Side-chain swaps in a minibinder for a hemerythrin-like protein

The target was a hemerythrin-like domain-containing protein from Rhodospirillales, possibly just one domain of it. The site was mostly helical, with a nonpolar stretch bordered by charged side chains.

Target sequence: MTRQEGPRTSQAGIDAEHRIQVELILALEQGLAMGRDHEDLKALLRQLVDYTDVHFMSEQMLMRLYSYPALAEHEAAHDKLMEQARRIEADFCSEEPSGVSSELLILKQWLLDHIRSDDYAFHSHLSSV

Starting binder, 63 residues: MRRFRRRRRRKYSPKAIRLFTKHMESILEEALEKAKKKSPEAVKKVLDVKKEAKDFIKEDLLN

In silico complex, binder last:
């Protein structure tokens, strides 16, 4: 099919990265609910922050590569999300988990909302290039 | 300034770095093939993004 010449590898890669992000978010949430020990939760949170950061970087490079019109808006959203994620991680390392759980819920909601928005808007852009 | 504060002490997980590297290599290879058929400016844009990705990987691996 001639349409296979579009950026199908880029779409599949972004979809795969979102799946891993969601898996990490769910693992962290489940660990909190099950009362996993602090060190396990720290490791999960670190993995989530690391993966989110590199995912955002790859997404921004891809958006630049394909001239995504809302790149600047996405970069700003990514910066805010990373700032909050790193703040929560730092708080988690130095404070009791109960003081961080409400911040984690907010971060989870923001990340999931961002992922859903990206799936809709950027995927549409990639289909039209 | 902000980049140094956030990045300097961070060791990214090997899994995250490997996924980024493999994904970007695949994306850039696809984009380069298409750009060669379009224009030298399109090729230059792909090479600029490729350098950005390599710089990001090098900074994380060396730090």

The binder began with a long, basic loop followed by two helices. Every structure here was computed, and every verdict on binding came from a prediction, not a measurement. Each mutant was made from, and compared with, the best design so far, called the template.

With threonine introduced in place of both Phe20 and Glu30, in the binder's first helix, predicted affinity fell. Phe20 had lain against the target's Val54, Met57, Ser58 and Met61, but threonine reached only Val54. Glu30 had hydrogen-bonded to the target's Thr9 and Arg8 backbone, while its replacement made no lasting contact. The binder shifted, and either shortened side chain could have been responsible.

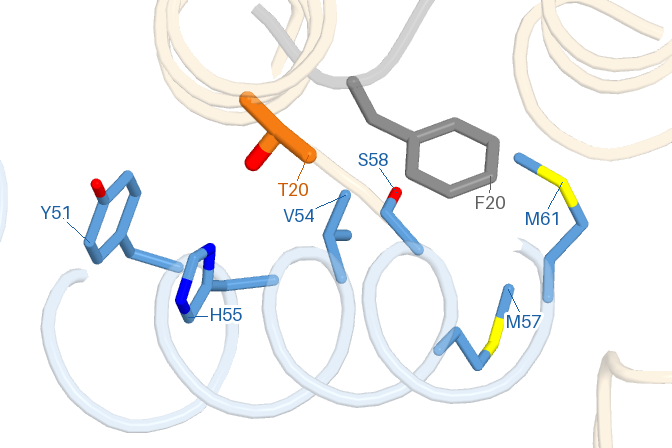
Threonine in place of Phe20 near the target's Val54, Met57 and Met61, with the old side chain gray, the new one orange and target residues blue. The close-ups each come from a single predicted structure, whose polar contacts are dashed; some don't hold up in repeat predictions, and the text doesn't count them.

The predicted effect of lysine in place of Arg6 and histidine in place of Phe20 was severely detrimental. Arg6, in the loop, had only grazed the target's Met82. No reliable pose emerged, so the new contacts were unknown. Polar histidine may have suited Phe20's greasy patch poorly, although the swaps were not separated.

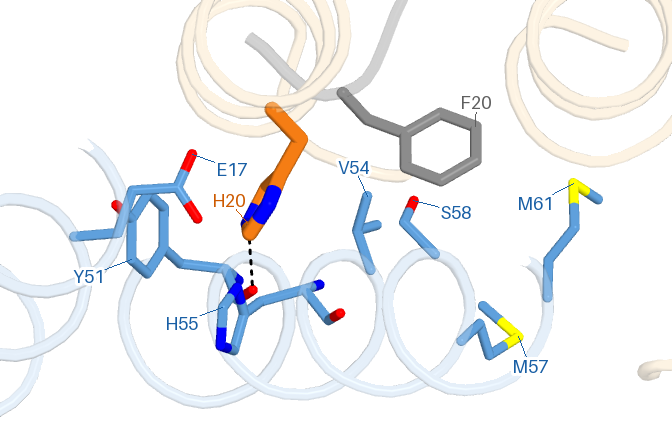
Histidine in place of Phe20, with the target's Val54, Met57, Ser58 and Met61.

The mutant with serine in place of Lys11 was modelled to bind more weakly than the template. Both loop residues hydrogen-bonded through their backbone to the target's Arg46, so that contact did not explain the drop. The neighboring Arg10 did lose touch with the target's Val49, hinting at a disturbed loop.

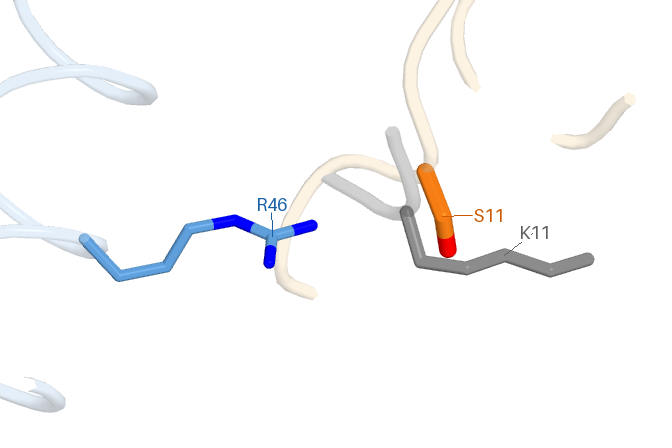
Serine in place of Lys11, with the target's Arg46.

Lysine in place of Arg10, together with asparagine in place of Ser26, was expected to impair binding. Arg10 had formed salt bridges with the target's Asp50 and Glu89, whereas Ser26, in the first helix, had merely brushed its Thr9. Neither new residue held a contact. Lysine kept the charge but lacked arginine's broad hydrogen-bonding group, a plausible though unisolated cause.

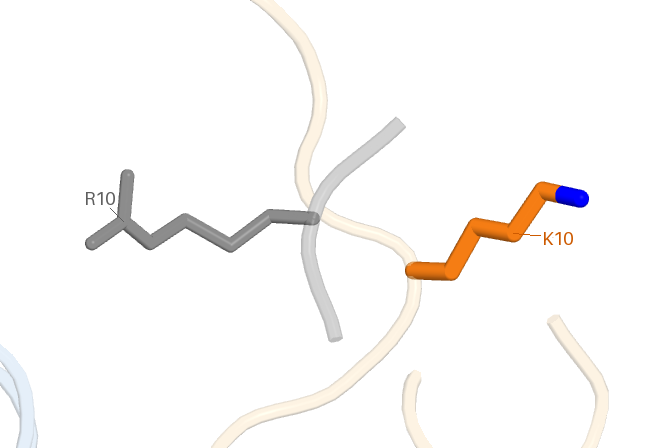
Lysine in place of Arg10, with the old binder laid onto the new pose and no target residue close enough to draw.

Tryptophan in place of Arg3 and phenylalanine in place of His23 rendered the binder more potent in the prediction. Arg3 had made no stable contact, whereas tryptophan rested on the target's Arg64 and Leu65, with a backbone hydrogen bond to Arg64. In the first helix, Phe23 gave up histidine's hydrogen bond to the target's Glu17 but stayed against Gly13 and Glu17 and added Ile14, Ser58 and Leu62. Either ring may have helped by burying more surface. This mutant became the template, carrying both swaps forward.

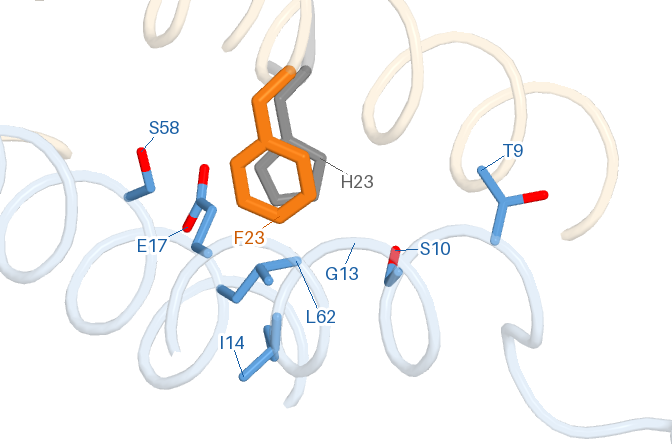
Phenylalanine in place of His23, with the target's Gly13, Ile14, Glu17, Ser58 and Leu62.

With leucine introduced in place of Ala31, predicted affinity fell sharply. This first-helix alanine had skimmed the target's Leu65 and Tyr66. Leucine pressed on Tyr66 and Leu126, but the binder moved, and its Ile27 left the target's Met61. The extra bulk seemed to be accommodated at the expense of the wider fit.

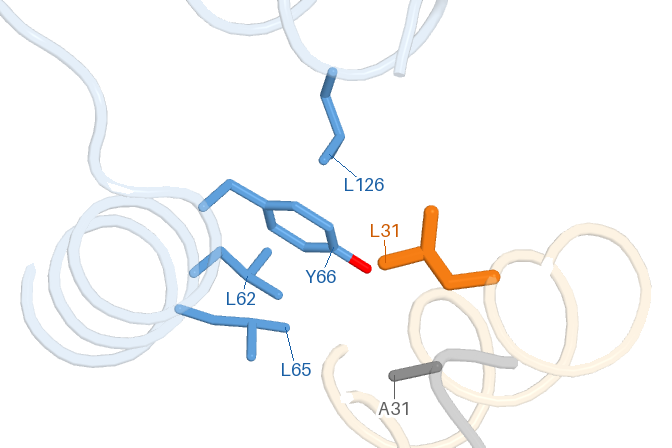
Leucine in place of Ala31, with the target's Leu65, Tyr66 and Leu126.

For proline in place of Glu30, the computed effect on affinity was detrimental. Glutamate had hydrogen-bonded to the target's backbone from Arg8 to Ser10 and to the Thr9 and Ser10 side chains. Proline kept none of this, and the pose changed. Proline can bend a helix, but threonine had lost the contacts too, suggesting that glutamate's reach and carboxylate mattered.

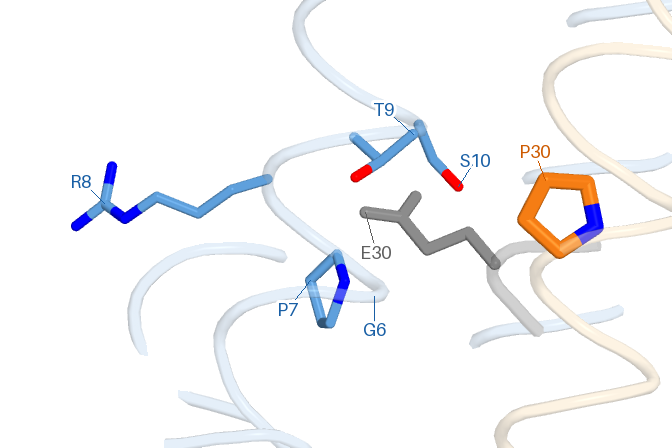
Proline in place of Glu30, with the target's Pro7, Arg8, Thr9 and Ser10.

The mutant with threonine in place of Phe4 and leucine in place of Lys34 had predicted binding on par with the template's. In the loop, threonine lost Phe4's contact with the target's Met61. In the first helix, leucine exchanged lysine's hydrogen bond to the target's Val129 backbone for packing against Pro7 and Tyr66. The changes may have been minor or cancelled out, and neither was kept.

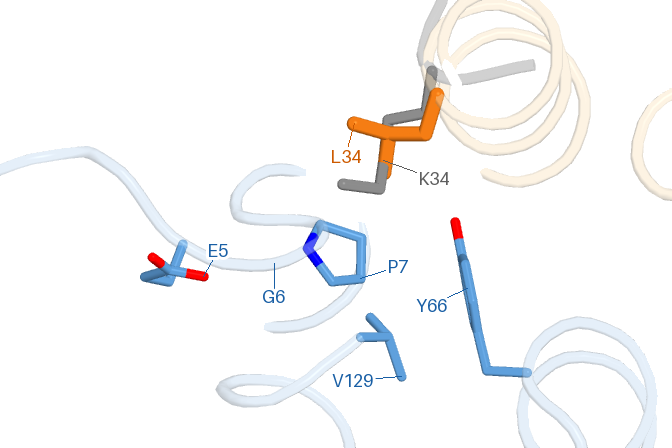
Leucine in place of Lys34, with the target's Pro7, Tyr66 and Val129.

Lysine in place of Ala16, with threonine in place of Lys34, was expected to impair binding severely. Ala16, in the first helix, had sat against the target's Asp50, and Lys34 against its Val129. The mutant could not be placed with confidence. Since Lys34 had just been replaced without evident harm, crowding at position 16 seemed the likelier cause, but this remained an inference.

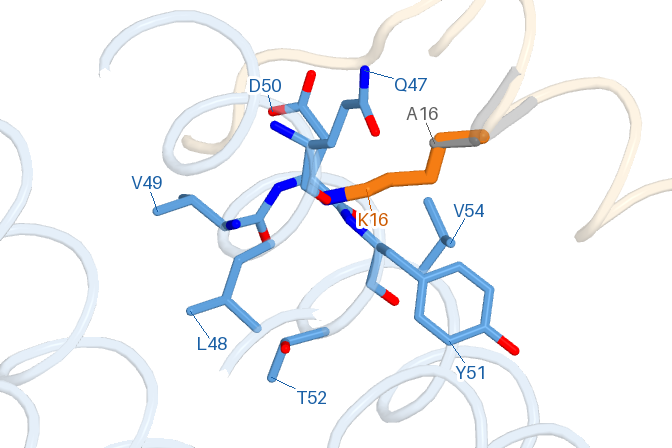
Lysine in place of Ala16, laid onto the earlier design's pose, with the target's Asp50, Tyr51 and Val54.

Arginine in place of Lys11 and valine in place of Leu28 left the binder about as potent in the prediction. Arginine preserved the backbone hydrogen bond to the target's Arg46, while the shorter valine, in the first helix, loosened leucine's contact with its Met61. Alongside the serine result, this suggested that position 11 preferred a long, basic residue. The template stayed unchanged.

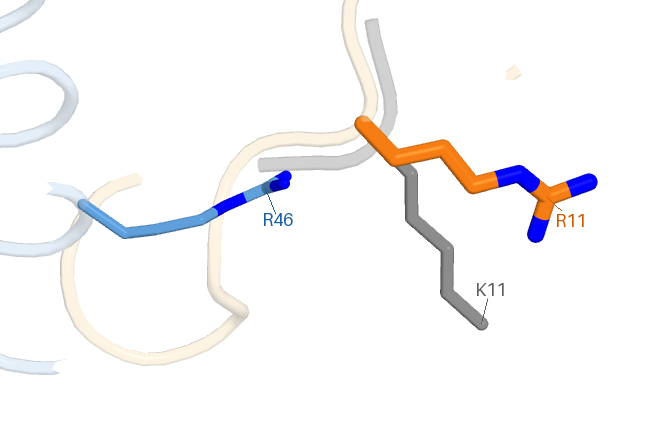
Arginine in place of Lys11, with the target's Arg46.

With glutamate introduced in place of Arg8, predicted affinity held steady. The loop arginine had had no regular partner, and glutamate gained a salt bridge to the target's Arg86. Exposed ion pairs compete with water, which may explain why this one added so little. The swap was not retained.

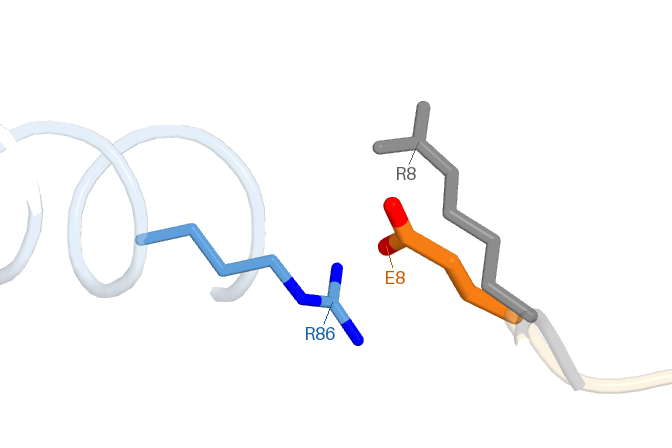
Glutamate in place of Arg8, with the target's Arg86.

No real effect on affinity was expected from tyrosine in place of Leu19. Both first-helix residues leaned on the target's Tyr51, and tyrosine also reached its Ile20. The position apparently had room for a ring without rewarding it, and leucine stayed.

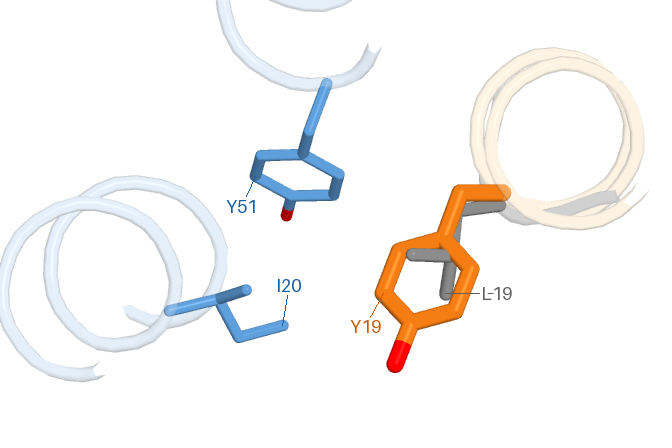
Tyrosine in place of Leu19, with the target's Ile20 and Tyr51.

The mutant with leucine in place of Phe23 was modelled to bind about as well as the template. Leucine still met the target's Gly13, Glu17 and Ser58 but fell short of Ile14 and Leu62. A smaller nonpolar side chain seemed adequate in this template, though phenylalanine was retained.

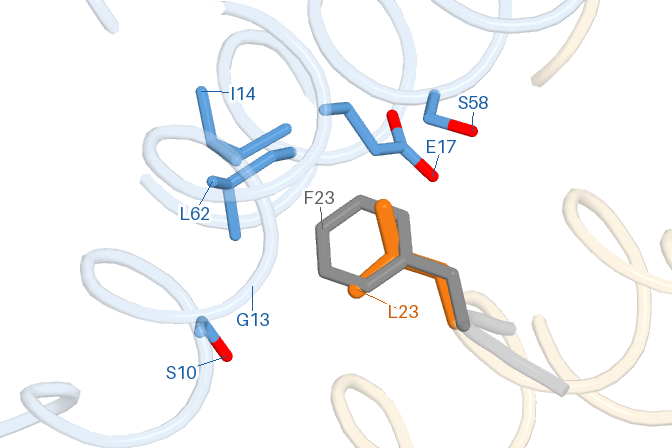
Leucine in place of Phe23, with the target's Gly13, Ile14, Glu17, Ser58 and Leu62.

Arginine in place of Ser13 was expected to improve binding. This loop position kept its backbone hydrogen bond to the target's Asp50, and the longer side chain now lay against its Arg46. Arginines can stack despite their like charges, which may have helped. The binder's Phe20 also regained the target's Met61, while Trp3 left Arg64. This mutant became the template.

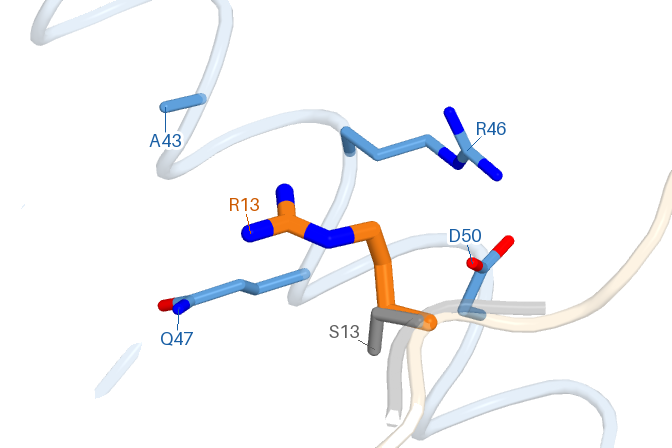
Arginine in place of Ser13, with the target's Arg46 and Asp50.

Glutamate in place of Arg6 rendered the binder far less potent in the prediction. In this template, Arg6 had formed a salt bridge with the target's Asp79. Glutamate found no partner, the pose shifted, and the binder's Arg10 lost its bridge to the target's Asp50. Reversing the charge probably unseated the loop.

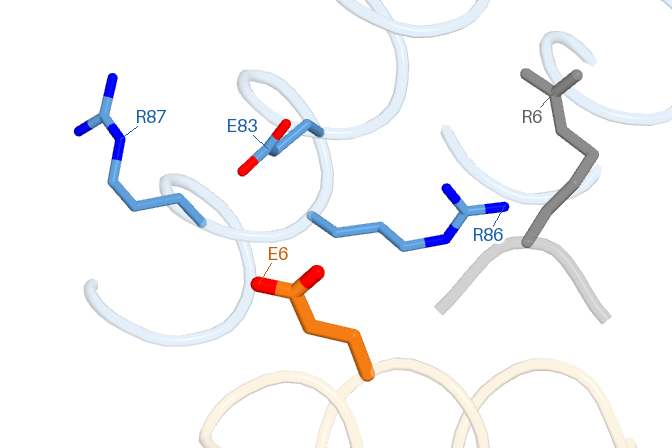
Glutamate in place of Arg6, with the old binder laid onto the new pose and the target's Glu83, Arg86 and Arg87.

With valine introduced in place of Ala53, in the second helix, predicted affinity dropped steeply. Alanine had only just reached the target's Met61. Valine packed against it, but the binder's Phe20 lost Met61 and its Phe23 lost the target's Leu62. The branched side chain may have propped the neighboring helix away from the surface.

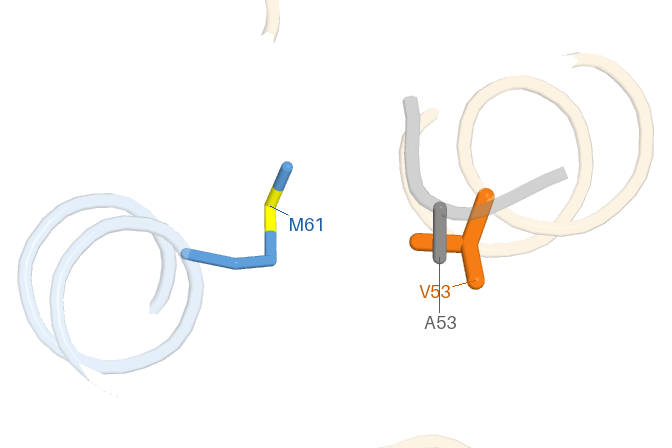
Valine in place of Ala53, with the target's Met61.

The computed effect of leucine in place of Phe23, now in the template containing Arg13, was strongly detrimental. Leucine kept the target's Gly13 and Glu17 but lost Ser58 and Leu62, and the binder's Met24 also left Ser58. The same swap had been neutral earlier, so the need for the larger ring apparently depended on the rest of the binder.

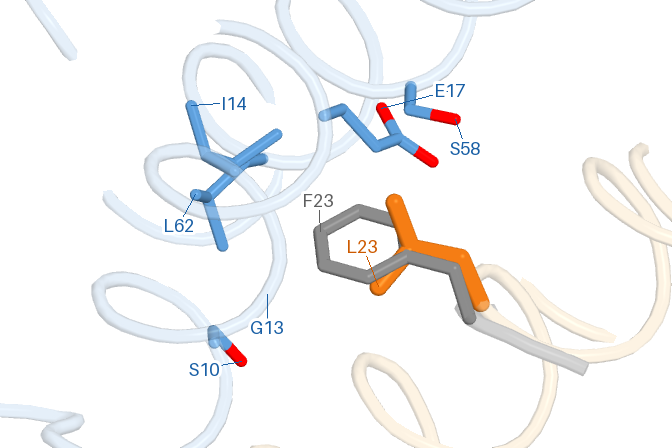
Leucine in place of Phe23, with the target's Gly13, Glu17, Ser58 and Leu62.

The mutant with lysine in place of Arg6 and glutamine in place of Leu19 was predicted to bind far more weakly than the template. Lysine failed to maintain the bridge to the target's Asp79, and polar glutamine only grazed Tyr51, where leucine had packed. The binder's Lys11 and Arg13 also lost their backbone hydrogen bonds to the target. Either swap could have contributed.

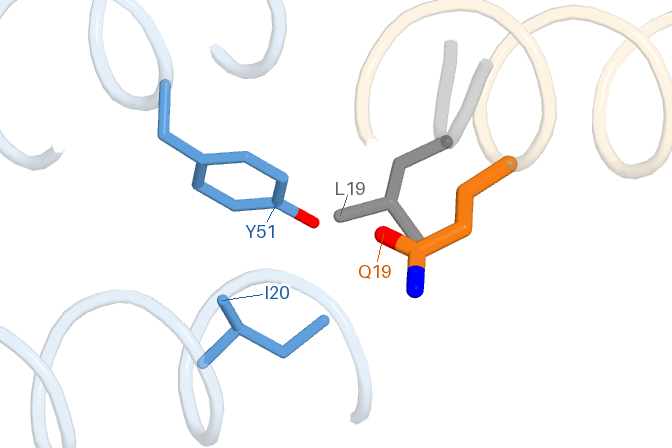
Glutamine in place of Leu19, with the target's Ile20 and Tyr51.

The best design therefore had tryptophan in place of Arg3, arginine in place of Ser13 and phenylalanine in place of His23. It had a confidently modelled interface and far stronger predicted binding than the starting binder, although Trp3 no longer made a steady contact.

Final binder: MRWFRRRRRRKYRPKAIRLFTKFMESILEEALEKAKKKSPEAVKKVLDVKKEAKDFIKEDLLN

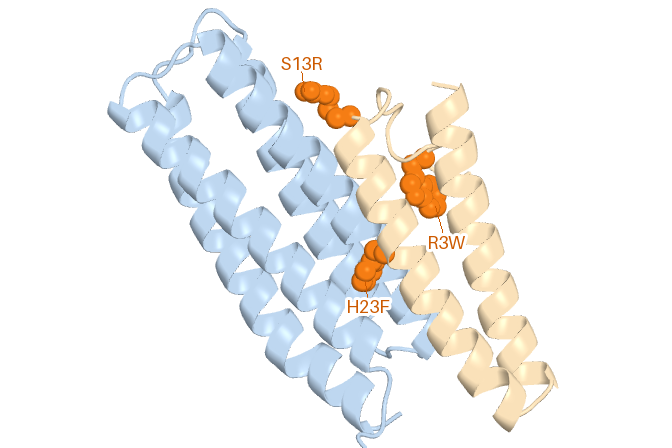
The whole final complex, with the target pale blue, the binder pale orange and side chains that differ from the start as orange spheres.

The predictions favored large nonpolar side chains on the binder's first helix: Phe20 over the target's Val54, Met57 and Met61, Phe23 between its Gly13 and Leu62, and leucine or tyrosine at position 19 against its Tyr51. They also favored Glu30 for hydrogen bonding around the target's Thr9. In the loop, they preferred arginine at positions 6, 10 and 13, facing the target's Asp79, Asp50 and Glu89, and Arg46 respectively, with a long, basic residue at 11. The evidence for positions 10 and 20 came only from paired swaps.

The predictions disfavored negative charge at binder position 6, proline at 30, and extra bulk at Ala31, Ala53 and possibly Ala16. On this target, a new contact appeared worthwhile only when the main nonpolar packing and the loop's anchors stayed in place.